The site addressed here, on an Arm DNA-binding domain-containing protein from Gammaproteobacteria, posed a problem of polar recognition. Its helices and loops presented lysines, arginines and small polar side chains around a few nonpolar ones, and a binder covering such a surface must compensate for the water it strips away.

The target sequence was: MQKSFRFTNSSIKALPANTDTKSTELEVSDTEVIGLKCLSGRTGNKRFLLRYTFHGTKKSISIGRFPEIDVGTARQIARRHKEAIALGNDPKAERDNYRAMPTLSEFFHLTYVPFIKRHKKS

The starting antibody Fv was: VH: QVQLVQSGAEVKKPGASVKVSCKASGYTFTSYAMNWVRQAPRQGLEWMGMIYPNNGDARYAQKFKDRVTMTRDTSTSTVYMELSSLRSEDTAVYYCARFGIGPGEHAEHYWGQGTLVTVSS VL: DIVMTQTPLSLSVTPGQPASISCRSSESLESIGGPIELYWYLHKPGQPPQLLIYLASERASGVPDRFSGSGSGTDFTLKISRVEAEDVGVYYCMQDKGWYSTFGGGTKVEIK

Modelled complex:
């Protein structure tokens, strides 16, 4: 089976479900956007990720699931990540750092709500 | 070299079921999804669904999902489409098709010869 | 489901003259920076459908260069620069953006 080709939604849908017991997903590579992968699961569900190297370390970042994210959207997202990498930023680290930050709601409750309650007198 | 050979024409009464076969050769049967498309007289082409031959999982168009079943037999490299509760509007030519990219980068689509199913009282 | 609408329903063309077929989708088929999942088929009498154009503008293998596809957003066009007798049949557009493909209603092309 060809594991590297120019992705289309038709070619992605044509990929078989993964029945290999040694792996959880069948992986194929896009020839148009280097590093963009499509992963076919046990039921034939498809998802996309970007594999890249950052400062000598191999990394990956998930992009999304077909069909909410189709080939074109997956490429757009992958190119945005590669743009960040070219500028010296690690998109995986930035995503992980963003998730670790308190939300605006959490920050508001931790810092501002007690302040407001103390000053808001009837 | 890629060939999809379908079963012969069928005549059915309303309420019956039909099962159309499609035998694949010239490629690795389990490496590609197989699609079913029909064309009724005076109507356009309709995609009915697809099956992954390696495990039998299928996805059906909403219009047909309650009446269609797609199966396969990997030992004979054959897919099947069964349509139940037949109506006169199900009279059509039914095609199996392998969509997607074949060898190289061009999209290559291979079609069976078609199977006429006639539903009449 | 994405509805595909073709116009005209039929064309009668003098041999050697151009033909133009329009296809309109109920939703944009655009994906910024990605392929437009729009396909054109010819269904000749007595034969299975034949792929002519994939990804809106790319000719399939063996398709003559008198066939061309164009368009963006919701509006797509198939052009035949000089219609020949072998081009007779019904032309269909198809979208393939998600799991479910849908076809246009077809445009019959015939020679006058």
């Amino acid at each position: 089976m060809q594991k590297s080709f120019r992705f289309t939604n038709s070619s992605i849908k044509a990929l078989p479900a993964n029945t290999d017991t040694k792996s959880t997903e069948l992986e194929v590579s896009d020839t148009e956007v280097i590093g963009l992968k499509c992963l076919s699961g046990r039921t034939g569900n498809k998802r996309f990720l970007l594999r890249y190297t950052f400062h000598g370390t191999k990394k990956s970042i998930s992009i999304g699931r077909f069909p909410e994210i189709d080939v074109g959207t997956a490429r757009q997202i992958a190119r945005r990540h590669k743009e960040a990498i070219a500028l010296g930023n690690d998109p995986k680290a930035e995503r992980d750092n963003y998730r670790a930050m308190p939300t605006l709601s959490e920050f508001f409750h931790l810092t501002y709500v007690p302040f407001i309650k103390r000053h808001k007198k009837s | 070299q890629v060939q999809l050979v379908q079963s012969g024409a069928e005549v059915k009464k309303p309420g019956a079921s039909v099962k159309v076969s499609c035998k694949a050769s010239g490629y690795t049967f389990t490496s590609y999804a197989m699609n079913w498309v029909r064309q009724a007289p005076r109507q356009g082409l309709e995609w009915m669904g697809m099956i992954y031959p390696n495990n039998g999982d299928a996805r059906y168009a909403q219009k047909f999902k309650d009446r269609v079943t797609m199966t396969r037999d990997t030992s004979t490299s054959t897919v099947y489409m069964e349509l139940s509760s037949l109506r006169s509007e199900d009279t059509a030519v039914y095609y199996c098709a392998r969509f997607g990219i074949g060898p190289g980068e061009h999209a290559e689509h291979y079609w069976g010869q078609g199977t006429l199913v006639t539903v009449s009282s | 489901d994405i509805v595909m609408t073709q116009t005209p329903l039929s064309l009668s063309v003098t041999p050697g003259q151009p033909a133009s077929i329009s296809c309109r989708s109920s939703e944009s088929l655009e994906s910024i920076g990605g392929p437009i999942e729009l396909y054109w088929y010819l269904h000749k009498p007595g034969q299975p459908p034949q792929l002519l154009i994939y990804l809106a503008s790319e000719r399939a293998s063996g398709v003559p260069d008198r066939f061309s596809g164009s368009g963006s957003g919701t509006d797509f066009t198939l052009k035949i620069s000089r219609v020949e007798a072998e081009d007779v049949g019904v032309y269909y557009c198809m979208q393939d953006k998600g799991w479910y493909s849908t076809f246009g209603g077809g445009t019959k092309v015939e020679i006058k």

Residues were numbered sequentially along each chain, not by an antibody convention. All structures and effects on binding were computed, and none was tested by experiment. Each step applied one or two replacements to the reference, the best design up to that point, and was judged against it.

## Step 1: heavy-chain A33W/Y52E

Heavy-chain A33, in CDR-H1, lay against target A14 and shared a backbone hydrogen bond with it. Heavy-chain Y52, in CDR-H2, covered target L15, P16 and G44 and hydrogen-bonded to K46 and the K13 backbone. The calculation disfavored A33W/Y52E. No reliable arrangement of the complex emerged; crowding by tryptophan or loss of the tyrosine ring could each have been responsible.

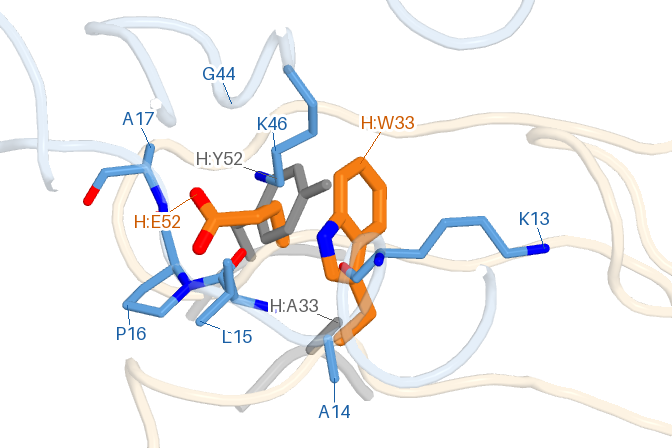
Heavy-chain A33W/Y52E is overlaid on the reference pose near target K13, A14 and P16, with old side chains gray, new ones orange and target residues blue. Here and below, any dashes link polar atoms that lie close in one sampled model; the description keeps to bonds found in a majority of the models.

## Step 2: heavy-chain Y32F/light-chain W99L

Heavy-chain Y32, in CDR-H1, only grazed target A14, whereas light-chain W99, in CDR-L3, rested on target K13, F66 and P67. Their replacement by phenylalanine and leucine was strongly disfavored. The new contacts were uncertain. Leucine probably covered less of that patch than the broad indole, although the missing tyrosine hydroxyl may also have mattered.

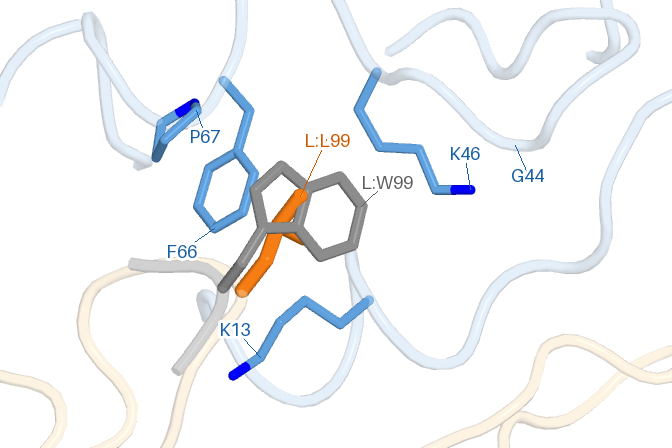
Light-chain W99L is overlaid on the reference pose beside target K13, F66 and P67.

## Step 3: heavy-chain N55Y

Tyrosine replaced heavy-chain N55, a CDR-H2 residue hydrogen-bonded to the backbone of target R42. This was disfavored by a wide margin. The variant could not be placed with confidence, but a bulky ring may have been hard to accommodate so near the target loop.

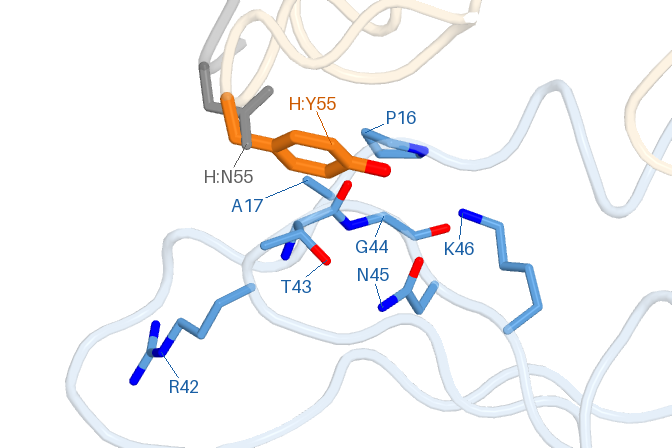
Heavy-chain N55Y is superposed on the reference pose near target A17, R42 and T43.

## Step 4: heavy-chain G100M/light-chain W99L

Methionine replaced heavy-chain G100, in CDR-H3, which brushed target S11 and A14, while leucine again replaced the light-chain tryptophan lying over target K13, F66 and P67. The calculation strongly disfavored the pair and gave no dependable geometry. Suspicion fell on W99L, shared with step 2, though neither step isolated it.

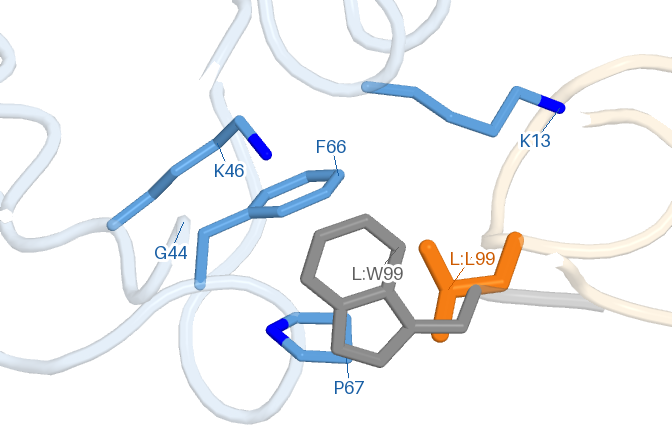
Light-chain W99L is shown with target K13, F66 and P67.

## Step 5: heavy-chain E105M

Heavy-chain E105, in CDR-H3, had no persistent contact with the target. Exchanging it for methionine was strongly disfavored and left the binding mode unresolved. The contacts did not explain this; the acid may have supported the loop's shape or attracted the basic target from a distance.

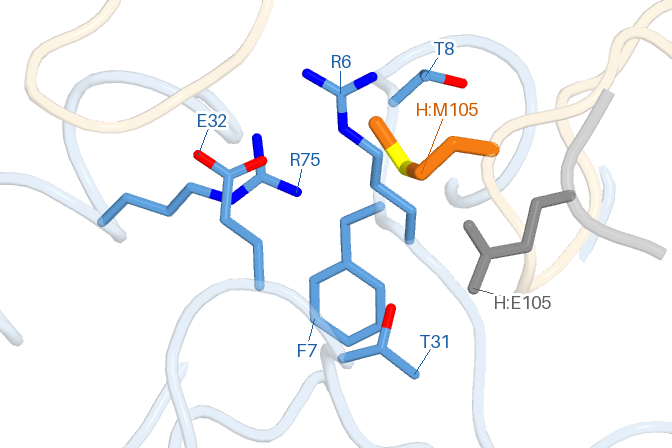
Heavy-chain E105M is overlaid on the reference pose near target R6, F7 and T8.

## Step 6: light-chain L55Y/W99D

Light-chain L55, in CDR-L2, touched target T8, and light-chain W99 covered target K13, F66 and P67. L55Y/W99D was heavily disfavored by the calculation, with no trustworthy interface to inspect. Aspartate would be a poor partner for phenylalanine and proline rings, but the larger tyrosine could also have contributed.

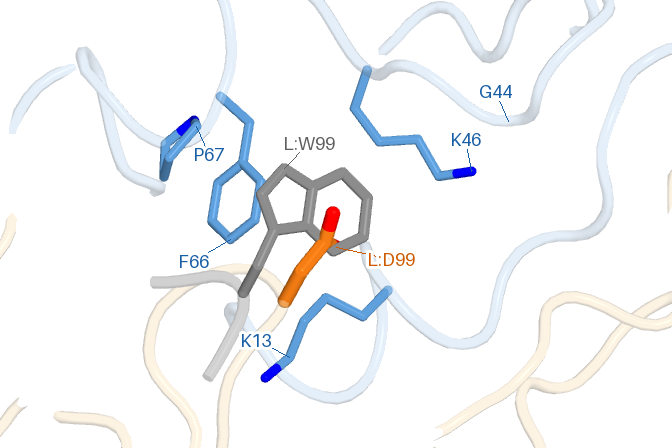
Light-chain W99D is superposed on the reference pose beside target K13, F66 and P67.

## Step 7: heavy-chain G104Y

Tyrosine replaced heavy-chain G104, a CDR-H3 residue without a stable partner on the target. The calculation disfavored it, and the starting design remained the reference. The variant's placement was uncertain and the contacts offered no explanation, though glycine permits backbone turns that tyrosine resists.

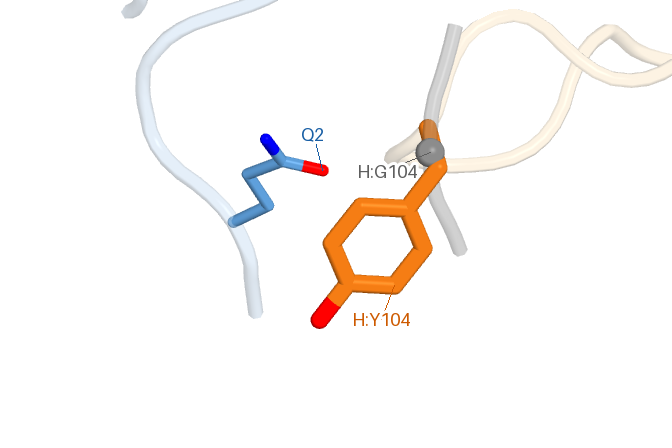
Heavy-chain G104Y is shown with target Q2.

## Step 8: heavy-chain N55S

Heavy-chain N55, with its hydrogen bond to the target R42 backbone, was next changed to serine. The replacement was favored by the calculation and entered the reference. Serine gave up that bond and only skimmed target A17, T19 and R42. Elsewhere, heavy-chain E105 met target R6 and light-chain K97 formed a salt bridge with target D70, while light-chain P35 left target V71. Taken with step 3, this suggested that small size mattered more here than the hydrogen bond.

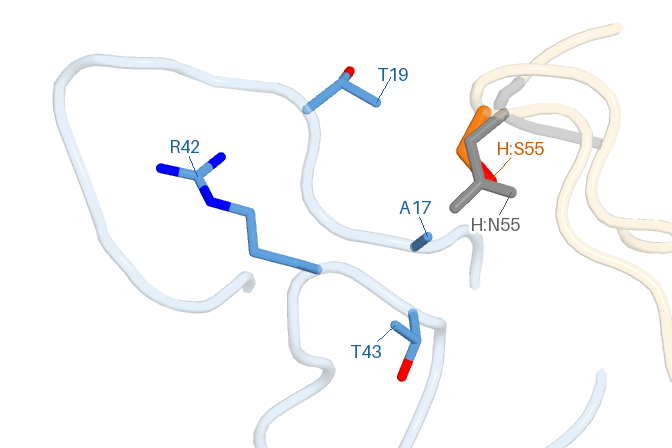
Heavy-chain N55S is shown with target A17, T19 and R42.

## Step 9: heavy-chain A107Y/light-chain G33D

Heavy-chain A107, in CDR-H3, made no lasting contact, and light-chain G33, in CDR-L1, lay just within reach of target E32, G72, R75 and R79. The calculation favored their replacement by tyrosine and aspartate, and both were carried forward.

Light-chain D33 formed a salt bridge with target R79, lay against R75 and Q76, and hydrogen-bonded through its backbone to R75. Heavy-chain Y107 grazed target S10. Heavy-chain R59 gained a bond to the target T43 backbone, whereas heavy-chain E105 lost target R6 and light-chain S31 and K97 lost target D70. An acid facing two helical arginines was the likelier source of the gain, but the replacements were not tested apart.

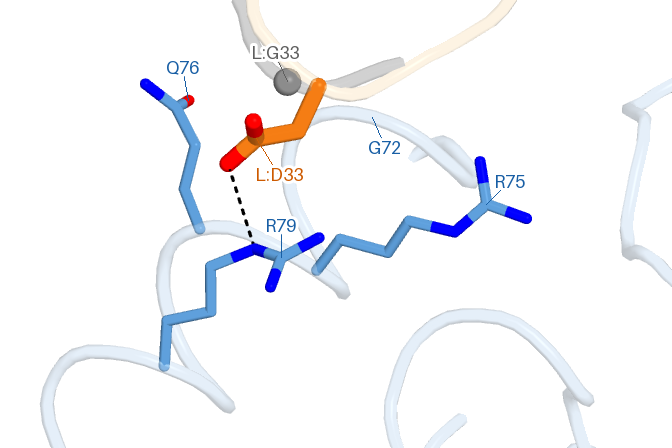
Light-chain G33D is shown with target R75, Q76 and R79.

## Step 10: heavy-chain A33L

Leucine replaced heavy-chain A33, which sat against target A14, backbone bonded to backbone. The variant was disfavored. Leucine touched target K13 and A14, but the hydrogen bond disappeared. Other contacts formed with target S10 and K13, while some with F5, T8 and Q76 were lost. The larger side chain probably held the backbones apart, as tryptophan may have done in step 1.

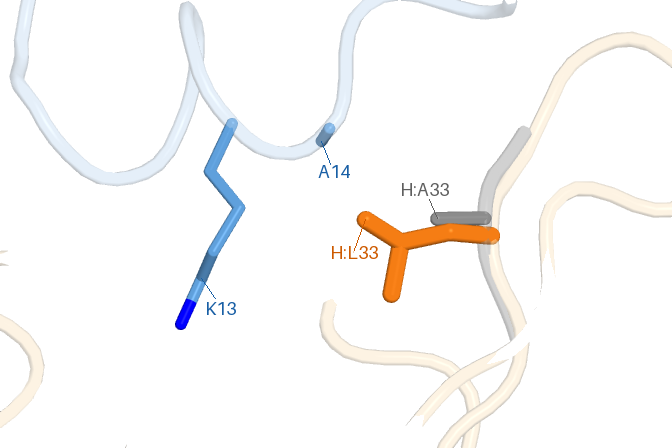
Heavy-chain A33L is shown with target K13 and A14.

## Step 11: light-chain E37F/G98A

Light-chain E37, in CDR-L1, contacted target T8 and N9 and hydrogen-bonded to the N9 backbone. Light-chain G98, in CDR-L3, bonded through its own backbone to target K13. The calculation strongly disfavored E37F/G98A and settled on no clear orientation. Phenylalanine could not supply the carboxylate's hydrogen bond, and alanine may have strained its loop; either could account for the result.

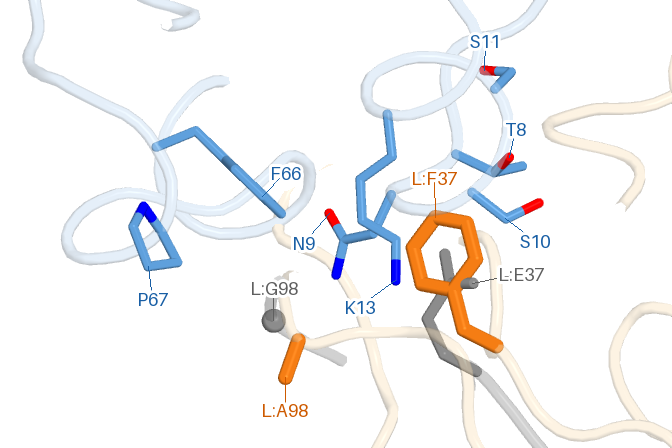
Light-chain E37F/G98A is overlaid on the reference pose near target T8, N9 and K13.

## Step 12: heavy-chain D57L

Heavy-chain D57, in CDR-H2, rested against target T43. Leucine in its place was disfavored by the calculation. That contact survived, but heavy-chain Y52 lost its packing against target G44, heavy-chain N54 its packing against target A17, and heavy-chain R59 its bond to the target T43 backbone. The aspartate may therefore have helped to position its neighbors.

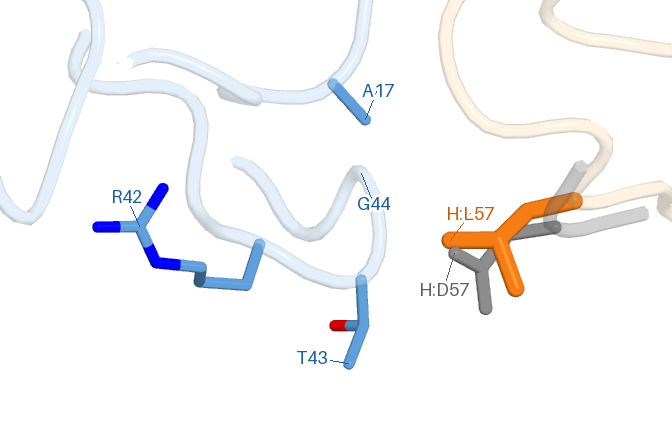
Heavy-chain D57L is shown with target A17, T43 and G44.

## Step 13: heavy-chain Y52W

Tryptophan replaced heavy-chain Y52, which lay across target L15, P16 and G44 and bonded to the K13 backbone. This was strongly disfavored. The indole still touched target P16 and G44 and bonded to the backbones of both K13 and L15. However, heavy-chain R59, heavy-chain I101 and light-chain W99 lost contacts with target T43, F5 and K46, respectively, suggesting that the larger ring fitted at the expense of the wider interface.

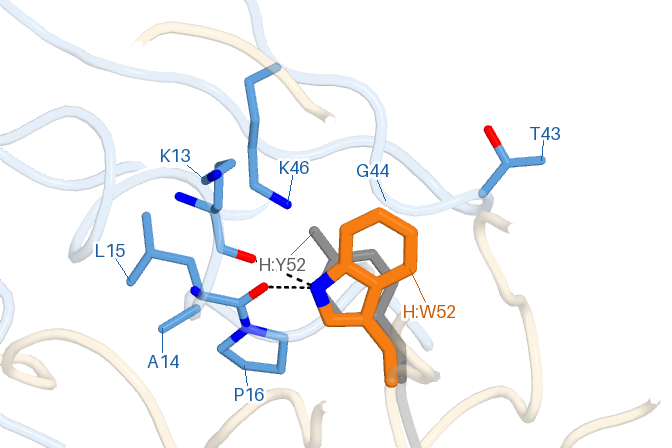
Heavy-chain Y52W is shown with target K13, L15, P16 and G44.

## Step 14: heavy-chain I101Y/light-chain S101Y

Heavy-chain I101, in CDR-H3, nestled against target F5 and S11, and light-chain S101, in CDR-L3, lightly touched target K13. Tyrosine at both positions was disfavored by a large margin. No convincing complex was obtained, so crowding by one or both rings remained a conjecture.

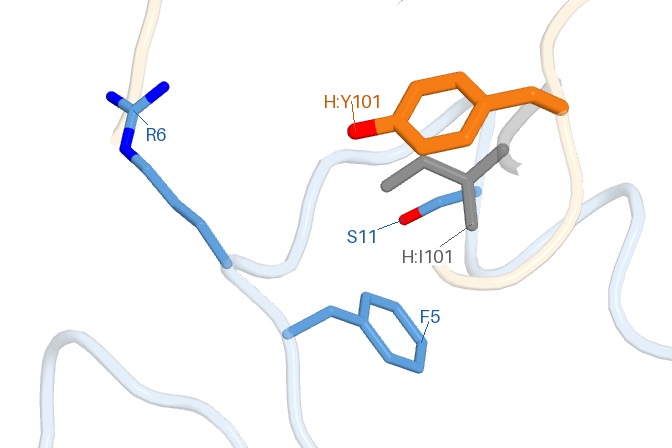
Heavy-chain I101Y is shown with target F5, R6 and S11.

## Step 15: heavy-chain N54L

Heavy-chain N54, in CDR-H2, contacted target A17 and T19 and hydrogen-bonded to the A17 backbone. The calculation strongly disfavored leucine here, and its contacts could not be assigned reliably. Because the two residues are similar in size, loss of the polar amide was the likely cause.

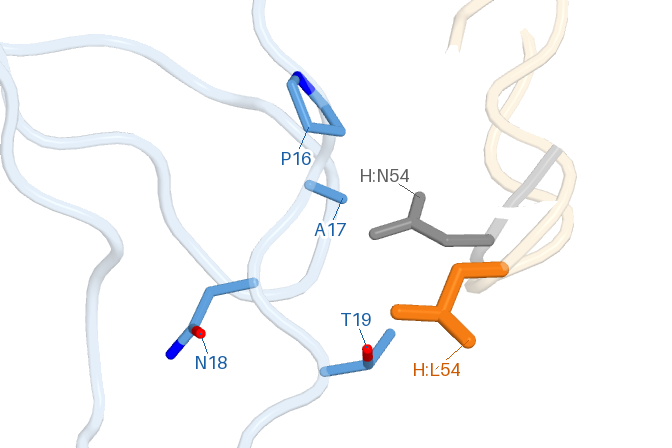
Heavy-chain N54L is superposed on the reference pose beside target A17 and T19.

## Step 16: light-chain E37D

Light-chain E37, which touched target T8 and N9 and bonded to the N9 backbone, was shortened by one methylene to aspartate. The calculation favored this variant, which became the reference. Aspartate lay against target N9 and hydrogen-bonded to its side chain and to the backbones of N9 and S10. Light-chain P35, D96 and W99 gained contacts with target V71, S10 and K13, respectively, while hydrogen bonds from heavy-chain R59 to target T43 and light-chain K97 to target N9 were lost. The shorter acid probably fitted better at the start of the target helix, where backbone NH groups lack partners.

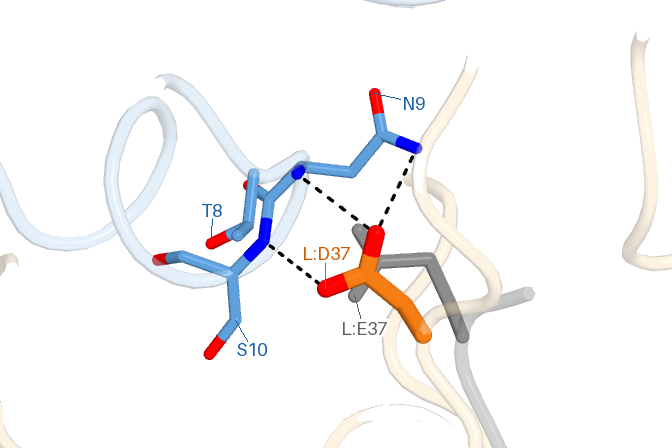
Light-chain E37D is shown with target T8, N9 and S10.

## Step 17: light-chain K97T

In the reference, light-chain K97 of CDR-L3 again formed a salt bridge with target D70. Its replacement by threonine was strongly disfavored. Threonine made only glancing contact with target N9, F66 and P67, and presumably lacked both the reach and the charge to engage D70.

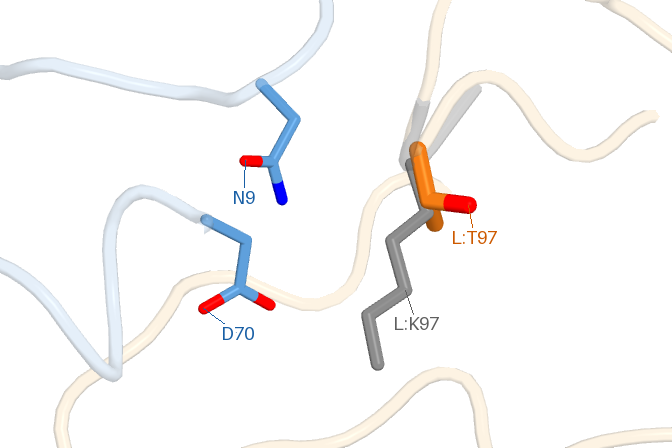
Light-chain K97T is shown with target N9 and D70.

## The resulting interface

The best design was that of step 16, carrying heavy-chain N55S/A107Y and light-chain G33D/E37D. The calculation strongly favored it over the start, and its interface was predicted with confidence.

Its sequence was: VH: QVQLVQSGAEVKKPGASVKVSCKASGYTFTSYAMNWVRQAPRQGLEWMGMIYPNSGDARYAQKFKDRVTMTRDTSTSTVYMELSSLRSEDTAVYYCARFGIGPGEHYEHYWGQGTLVTVSS VL: DIVMTQTPLSLSVTPGQPASISCRSSESLESIDGPIDLYWYLHKPGQPPQLLIYLASERASGVPDRFSGSGSGTDFTLKISRVEAEDVGVYYCMQDKGWYSTFGGGTKVEIK

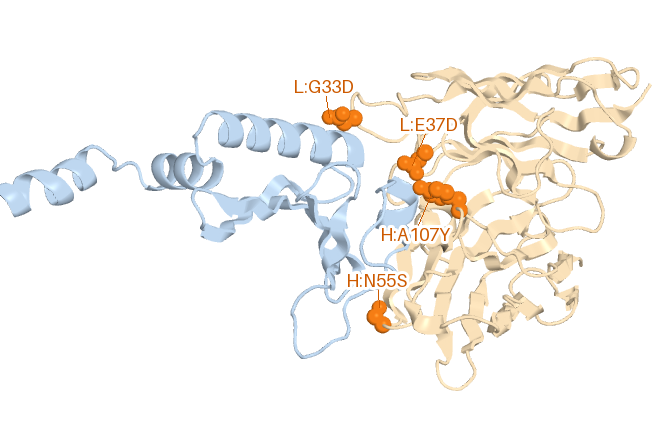
The final complex is shown with the target pale blue, the binder pale orange and side chains differing from the start as orange spheres.

In the light chain, the predictions favored well-placed charges: an acid at position 33 facing target R75 and R79, a short acid at 37 against target N9 and S10, and lysine at 97 opposite target D70. Target K13 was held by light-chain D96, G98, W99 and S101, with the tryptophan also covering target F66 and P67. The evidence for light-chain D33 and W99, as for heavy-chain Y107 against target T8, came only from paired replacements.

In the heavy chain, they favored small residues at 33 and 55, tyrosine at 52 and asparagine at 54 for bonding to the target backbone, and retention of the acids at 57 and 105. Heavy-chain I101 and P103 supplied nonpolar contact with target F5. The changes to avoid, for predicted binding, were added bulk at heavy-chain 33, 52 and 55, hydrophobic substitutes for these amide and acidic side chains, and loss of light-chain K97 or, probably, W99.